# Nanobody contacts with a Streptomyces peptidoglycan binding-like domain

The target was a peptidoglycan binding-like domain-containing protein from Streptomyces, and the sequence used may represent one domain of it. Its site comprised two helical segments and neighbouring loops. The binder was a 112-residue nanobody, numbered sequentially rather than by an antibody scheme.

Target sequence: MTYRSHLAAVLTTVALVGGTLATAGPAQAAPNVPNISKGSGNRAGVLCVQRGVNNWAQRTGQGRPLVEDKLFGSKTEAWVKKFQRASRLSVDGIVGKNTGNSILDNLTNDGTWRSACYGYIPSTRR

Starting nanobody: EVQLVESGGGLVQAGGSLRLSCVASGITISSDSMAWYRQPPGNERDWVATIYDDFTFYADSVKGRFTVSRDNAKNTLYLQMNSLEPEDTATYYCWDDDNKIWGQGTLVTVSS

Computed backbone of the complex, before any changes:
Amino acid sequence: MTYRSHLAAVLTTVALVGGTLATAGPAQAAPNVPNISKGSGNRAGVLCVQRGVNNWAQRTGQGRPLVEDKLFGSKTEAWVKKFQRASRLSVDGIVGKNTGNSILDNLTNDGTWRSACYGYIPSTRR
Amino acid sequence: EVQLVESGGGLVQAGGSLRLSCVASGITISSDSMAWYRQPPGNERDWVATIYDDFTFYADSVKGRFTVSRDNAKNTLYLQMNSLEPEDTATYYCWDDDNKIWGQGTLVTVSS
């Protein structure tokens, strides 16, 4: 799937915002992963979401409520919303970059899993 | 005794291929999260690939070139490495994430 685009947005921002200069550094792009939500076909990403939510739930005394079955159904959606509320995120049941950041944070002490999940969920992490 | 023993390393020209094996003994790896790591000369150990259940995960630098797999009947983890580059030169280690066990490593040298 090739998308020909010569409109590389090397963002040159001419905004006077507190004297901040526009960055011209190379793009250290986070993974380009679409949002993950109910019915997602990204089974590896869904597994990562479920494991991250379970790790958070366990650490906060709620056990591991999700079966890590790689299927983003209603129970996964409900627990993502609980996770988002606790993490002070938008409570929409959709794993975008901000929720993905928090998921990765909950995989940091889980062996290989932060590394494995990094490229399979949306985030701004490196 | 529980062991992971890697083999299949060696000297290969750039563009070539190698298949690494990691044979487990004393444990069954079929349900474990298993991974490959590599340590380039003089550097830290870097994550390469993970397999759990039927899912595989890859570092960006190896996606499309490397394939992790396992044969449960042989209790063996594999890493197929294609289109090798000099930057892939490293000692490759097998890791059982569930049991927290490293293998001894197998050296891969990619010459230009």
């Amino acid at each position: 799937m090739t998308y020909r685009s010569h409109l590389a947005a090397v963002l040159t921002t001419v905004a006077l915002v507190g004297g901040t200069l526009a960055t011209a550094g190379p793009a250290q792009a986070a993974p380009n992963v679409p949002n993950i939500s109910k019915g997602s076909g990204n089974r590896a990403g869904v597994l990562c979401v479920q494991r991250g939510v379970n790790n958070w739930a366990q650490r906060t005394g709620q056990g591991r409520p999700l079966v890590e079955d790689k299927l983003f159904g209603s129970k996964t959606e409900a627990w993502v919303k609980k996770f988002q509320r606790a993490s002070r995120l938008s409570v929409d049941g959709i794993v975008g970059k901000n929720t993905g950041n928090s998921i990765l944070d909950n995989l940091t002490n889980d062996g290989t899993w932060r590394s494995a999940c990094y490229g399979y969920i949306p985030s701004t992490r490196r | 005794e529980v062991q992971l023993v890697e083999s299949g390393g060696g000297l290969v020209q750039a563009g070539g291929s190698l298949r690494l094996s990691c044979v487990a003994s004393g444990i069954t790896i079929s349900s474990d999260s298993m991974a490959w790591y590599r340590q380039p000369p003089g550097n830290e150990r870097d994550w390469v690939a993970t397999i759990y259940d039927d899912f595989t995960f890859y570092a960006d630098s190896v996606k499309g070139r490397f394939t992790v797999s396992r044969d449960n009947a042989k209790n063996t983890l594999y890493l197929q490495m294609n289109s090798l580059e000099p930057e892939d030169t490293a000692t490759y280690y097998c890791w059982d994430d569930d049991n927290k066990i490293w293998g001894q490593g197998t050296l891969v040298t990619v010459s230009s």

On the target, one helical segment presented Arg43, Ala44 and Leu47, and the other Thr112, Trp113, Ser115 and Ala116. Loops contributed Lys70, Asp110, Gly111 and Tyr120. All structures and binding changes were computed by a predictive model, and none was measured. Each round made one replacement in the parent sequence, the best design up to that point, and was judged against it.

## The CDR2 loop

In round 1, binder phenylalanine 55 was changed to tyrosine, and the nanobody was predicted to bind about as before. Both rings lay against target Arg43, Ala44 and Lys70. The long side chains of arginine and lysine offer nonpolar surface for such packing, and the added hydroxyl apparently contributed little. The parent sequence was retained.

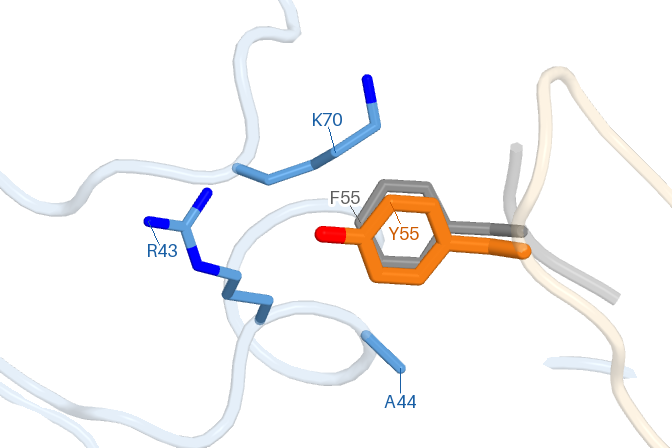
Phenylalanine 55 to tyrosine beside target Arg43, Ala44 and Lys70, with the old side chain gray, the new one orange and target residues blue. In every panel, a dashed line is a polar contact in that particular model; the text counts only contacts that most of the models share.

In round 2, replacing phenylalanine 55 with tryptophan made the modelled interaction weaker. The indole still reached target Arg43 and Lys70 but lost the contact with Ala44, suggesting that the larger ring system fitted this patch less well. Phe55 stayed.

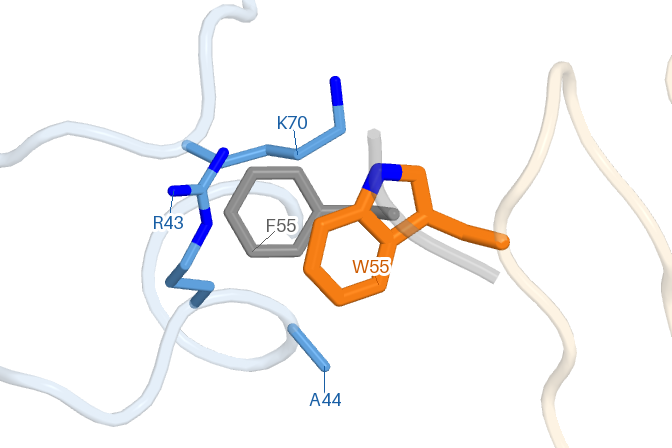
Phenylalanine 55 to tryptophan, with target Arg43, Ala44 and Lys70.

Round 3 changed binder tyrosine 52 to leucine, and predicted affinity was far lower. Tyr52 had rested on target Leu47 and Trp113, whereas the variant could not be placed on the target with confidence. Leucine lacks both the ring and the hydroxyl, so either loss might have mattered. It was discarded.

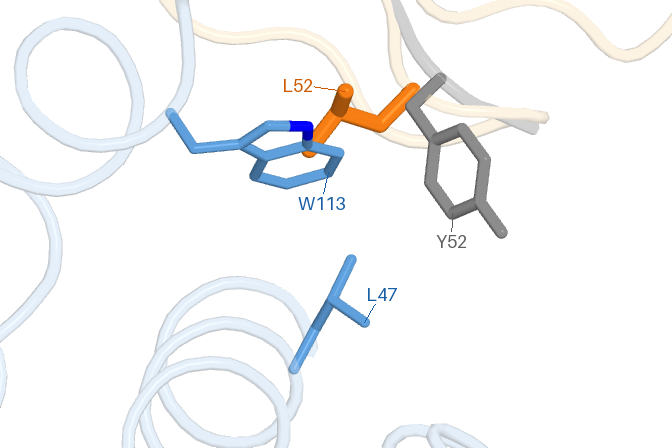
Tyrosine 52 to leucine, superposed on the earlier pose, with target Leu47 and Trp113.

With tyrosine 52 changed to phenylalanine in round 4, the binder was expected to hold the target much less firmly. Again no reliable pose emerged, although a ring remained available for target Leu47 and Trp113. This pointed to a role for the polar tip of tyrosine, but no hydrogen bond from it had been evident, so the contacts left the loss unexplained. Tyr52 was retained.

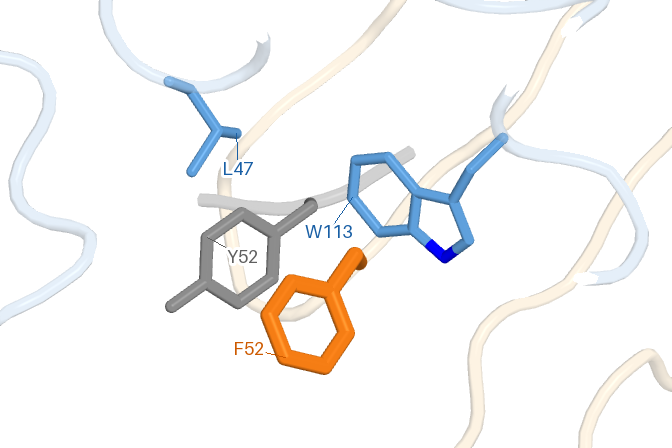
Tyrosine 52 to phenylalanine, with target Leu47 and Trp113.

## The surface around target Thr112 and Trp113

In round 5, binder aspartate 97 to leucine, in CDR3, was predicted to be highly detrimental. Asp97 had lain near the like-charged target Asp110, but it also touched Gly111 and Thr112 and hydrogen-bonded to the Thr112 backbone. The variant had no dependable binding geometry and was rejected. A leucine side chain cannot form hydrogen bonds, and that loss probably outweighed any relief of repulsion.

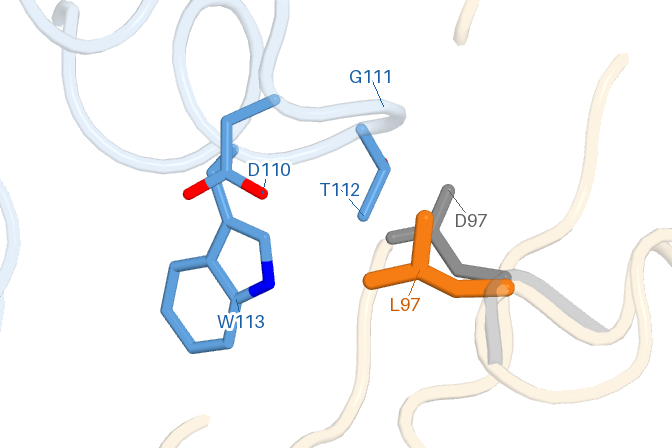
Aspartate 97 to leucine, overlaid on the earlier pose, with target Asp110, Gly111, Thr112 and Trp113.

The round 6 variant, binder phenylalanine 57 to valine, was dropped because its computed binding was far worse. This CDR2 ring had spanned target Ala44, Trp113, Ala116 and Tyr120, linking both helical segments and a loop. With valine, the arrangement of the complex became uncertain. The short, branched side chain was probably unable to cover so broad a hydrophobic surface.

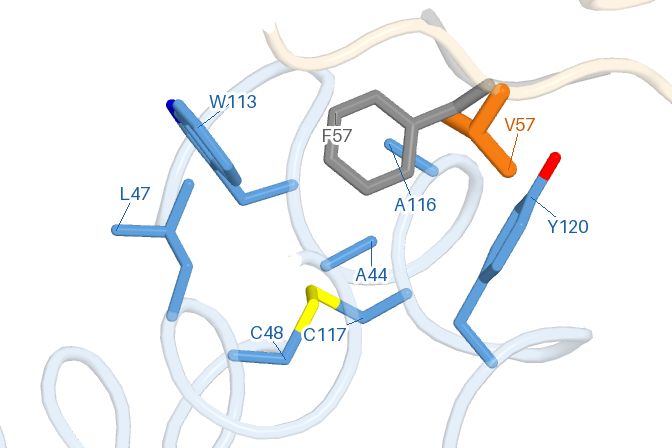
Phenylalanine 57 to valine, placed on the earlier pose, with surrounding target residues including Ala44, Trp113, Ala116 and Tyr120.

After serine 33 in CDR1 was changed to alanine in round 7, the nanobody was predicted to bind more readily. Both residues sat against target Trp113, and a methyl group may suit that indole better than a hydroxyl, which is costly to bury without a partner. The pose also shifted and binder Phe55 lost touch with target Ala44, so the gain may not have been purely local. The Ala33 variant became the parent sequence.

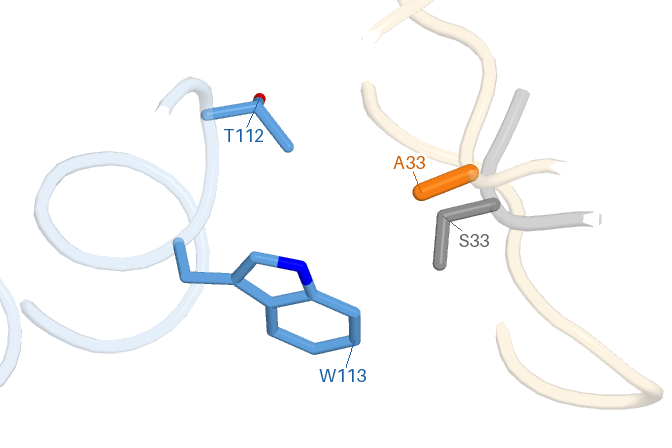
Serine 33 to alanine, with target Thr112 and Trp113.

In round 8, replacing binder tyrosine 52 with glutamate made the modelled interaction stronger. In the shifted parent, Tyr52 had packed only on target Trp113. Glutamate preserved that contact and added a salt bridge to target Lys70, while binder Phe55 regained target Ala44. Given the leucine and phenylalanine results, the position seemed to favor a polar end on a stem able to lie against Trp113, although those variants had been made before Ala33 was present. Glu52 was carried forward.

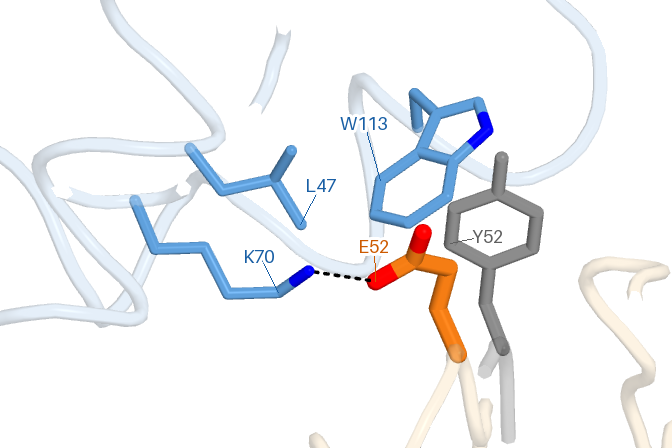
Tyrosine 52 to glutamate, with target Leu47, Lys70 and Trp113.

Round 9 changed binder alanine 35 to tyrosine, in CDR1, and predicted affinity fell sharply. Ala35 had only grazed target Thr112, and the variant yielded no trustworthy pose. The slight contact evidently did not signal usable space, and the ring may have crowded the target or neighbouring binder residues. Alanine was kept.

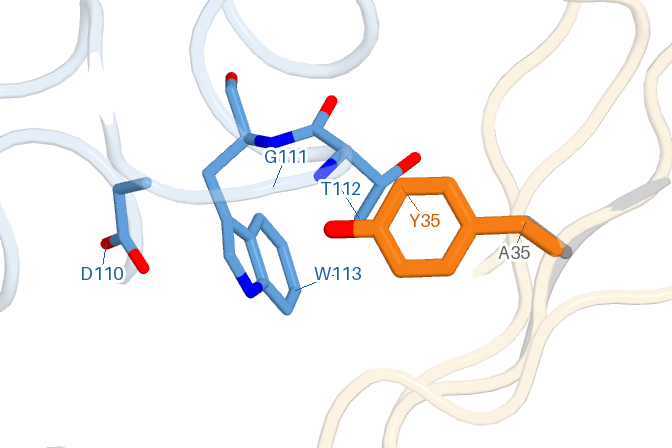
Alanine 35 to tyrosine, superposed on the earlier pose, with target Asp110, Gly111, Thr112 and Trp113.

## CDR2 between target Tyr120 and Arg43

With binder tyrosine 58 changed to leucine in round 10, the nanobody was expected to hold the target about as firmly. Tyr58 had made marginal contact with target Tyr120, whereas Leu58 formed a backbone hydrogen bond to it. Such a bond requires no particular side chain, which may explain the indifference. The parent sequence was unchanged.

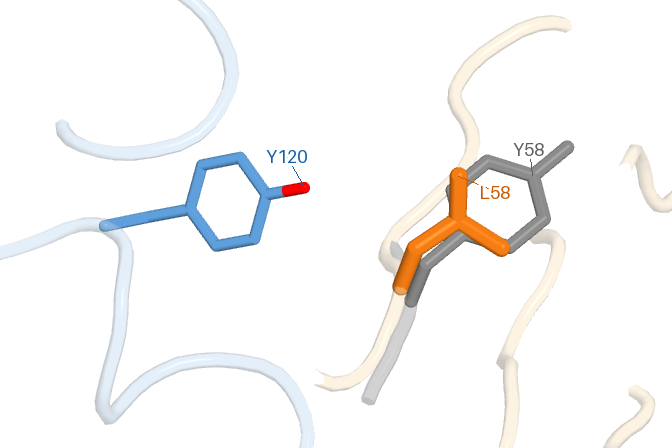
Tyrosine 58 to leucine, with target Tyr120.

In round 11, binder phenylalanine 57 to glycine was predicted to be severely detrimental. The replacement removed the whole side chain that had covered target Ala44, Trp113, Ala116 and Tyr120, and no convincing complex remained. As with valine, lost hydrophobic packing was the likely cause, perhaps compounded by a more flexible backbone. Phe57 stayed.

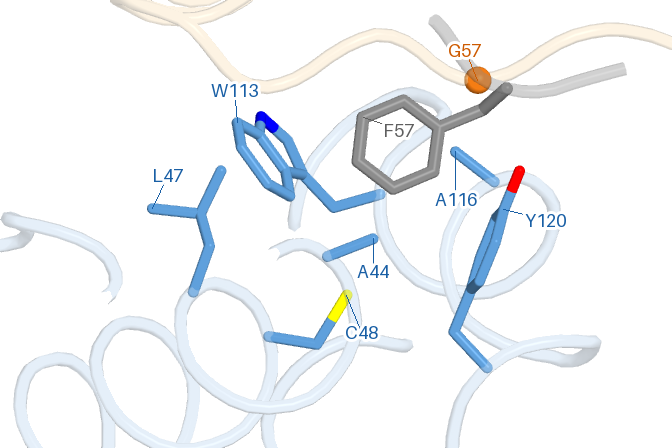
Phenylalanine 57 to glycine, with nearby target residues including Ala44, Trp113, Ala116 and Tyr120.

The round 12 variant, binder phenylalanine 55 to leucine, showed better computed binding and became the parent sequence. Leucine maintained the packing on target Arg43, Ala44 and Lys70, and neighbouring binder Asp54 gained a salt bridge to Arg43. The smaller side chain may have allowed that pair to approach. This reading agreed with the earlier variants, in which tyrosine was neutral and the bulkier tryptophan unfavorable.

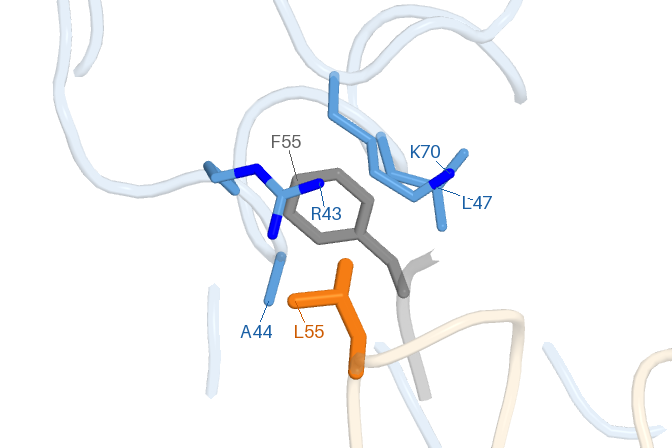
Phenylalanine 55 to leucine, with target Arg43, Ala44, Leu47 and Lys70.

In round 13, phenylalanine 57 was again changed to glycine, now alongside Leu55, and the nanobody was predicted to bind far less readily. Without the ring against target Ala44, Trp113, Ala116 and Tyr120, the pose was once more unresolved. The added salt bridge apparently could not substitute for this packing, and the replacement was rejected.

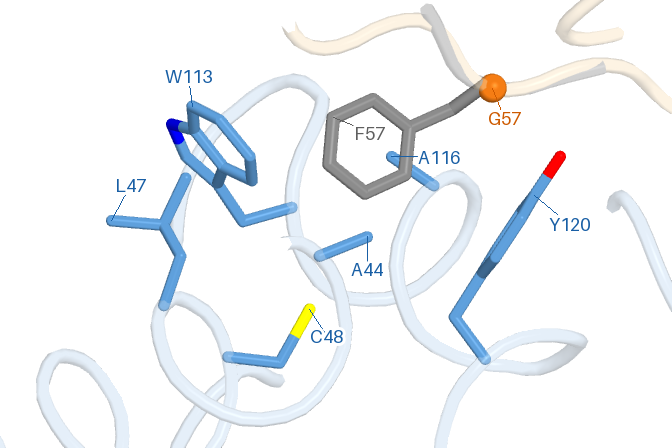
Phenylalanine 57 to glycine, overlaid on the earlier pose, with nearby target residues including Ala44, Trp113, Ala116 and Tyr120.

## CDR3 and CDR1 along target Asp110 to Trp113

In round 14, replacing binder lysine 100 with arginine, in CDR3, left the modelled interaction neither clearly stronger nor weaker. Lys100 had merely brushed target Gly111, while arginine formed a salt bridge with target Asp110. Ion pairs at the rim of an interface compete with water and often add little, as may have happened here. Lys100 was retained.

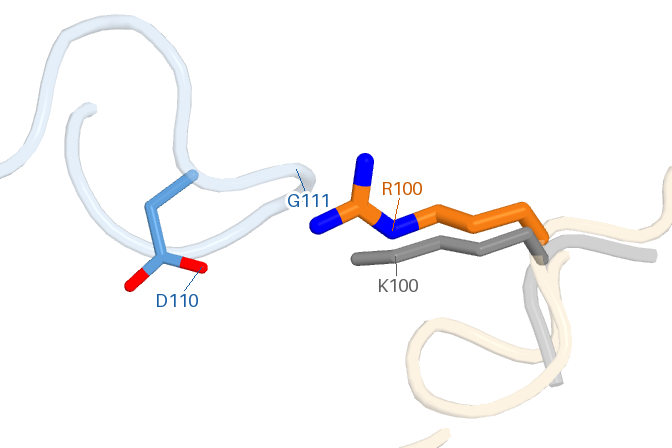
Lysine 100 to arginine, with target Asp110 and Gly111.

Round 15 changed binder alanine 33 to lysine, and predicted affinity was much lower. Lysine still touched target Trp113, but the contacts around target Thr112 were rearranged. Binder Trp47 exchanged its hydrogen bond to Thr112 for packing, binder Tyr37 came against that residue, and binder Thr50 no longer packed on it. Binder Asp97 also ceased to lie near target Asp110. The long, charged side chain probably disturbed a close fit that had accommodated serine and alanine. Ala33 stayed.

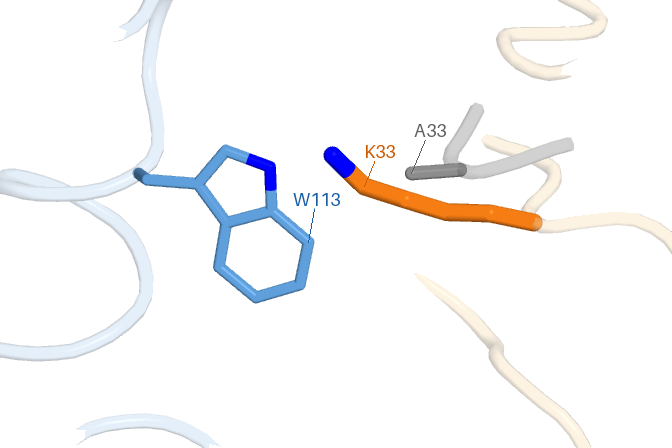
Alanine 33 to lysine, with target Trp113.

With binder lysine 100 changed to tyrosine in round 16, the nanobody was expected to hold the target much as before. The faint contact with target Gly111 gave way to no consistent contact at all. The similar outcomes for lysine, arginine and tyrosine suggested that this position contributed little, and the parent sequence was kept.

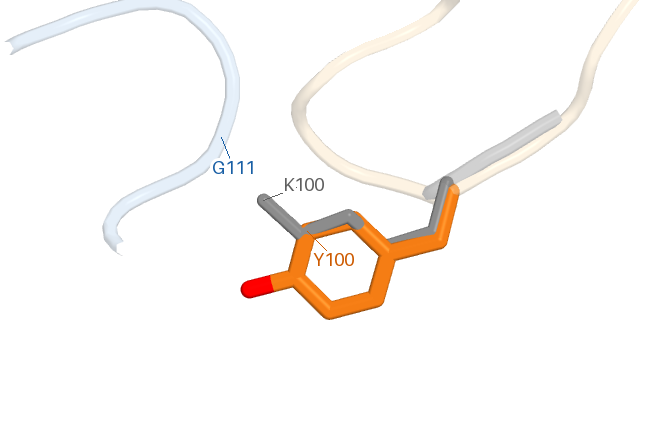
Lysine 100 to tyrosine, with target Gly111.

## The interface as a whole

The best design was that of round 12, combining serine 33 to alanine, tyrosine 52 to glutamate and phenylalanine 55 to leucine. It was predicted to bind far better than the starting nanobody, with a confidently modelled interface.

Final nanobody: EVQLVESGGGLVQAGGSLRLSCVASGITISSDAMAWYRQPPGNERDWVATIEDDLTFYADSVKGRFTVSRDNAKNTLYLQMNSLEPEDTATYYCWDDDNKIWGQGTLVTVSS

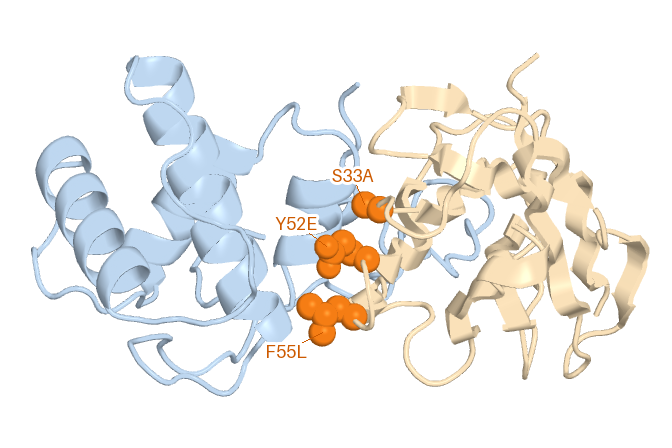
The final complex, with the target pale blue, the binder pale orange and side chains that differ from the start as orange spheres.

The predictions favored a hydrophobic centre with acidic residues beside it. Binder Phe57 covered target Ala44, Trp113, Ala116 and Tyr120, and appeared to need its large ring. Position 33 did best with a small nonpolar side chain against target Trp113, and position 55 with leucine against target Arg43, Ala44 and Lys70. Binder Glu52 packed on target Leu47 and Trp113 and joined binder Asp53 in pairing with Lys70, while binder Asp54 paired with Arg43. Binder Trp47, Thr50 and Asp97 hydrogen-bonded to target Thr112, with Asp97 also bonding to Trp113, although Trp47, Thr50, Asp53 and Asp54 were never varied.

The replacements tried at binder positions 58 and 100 offered no predicted gain, even when they added a contact. The predictions argued against shrinking Phe57, introducing bulky residues at 33 or 35, enlarging 55 to tryptophan, and placing purely hydrophobic side chains at 52 or 97.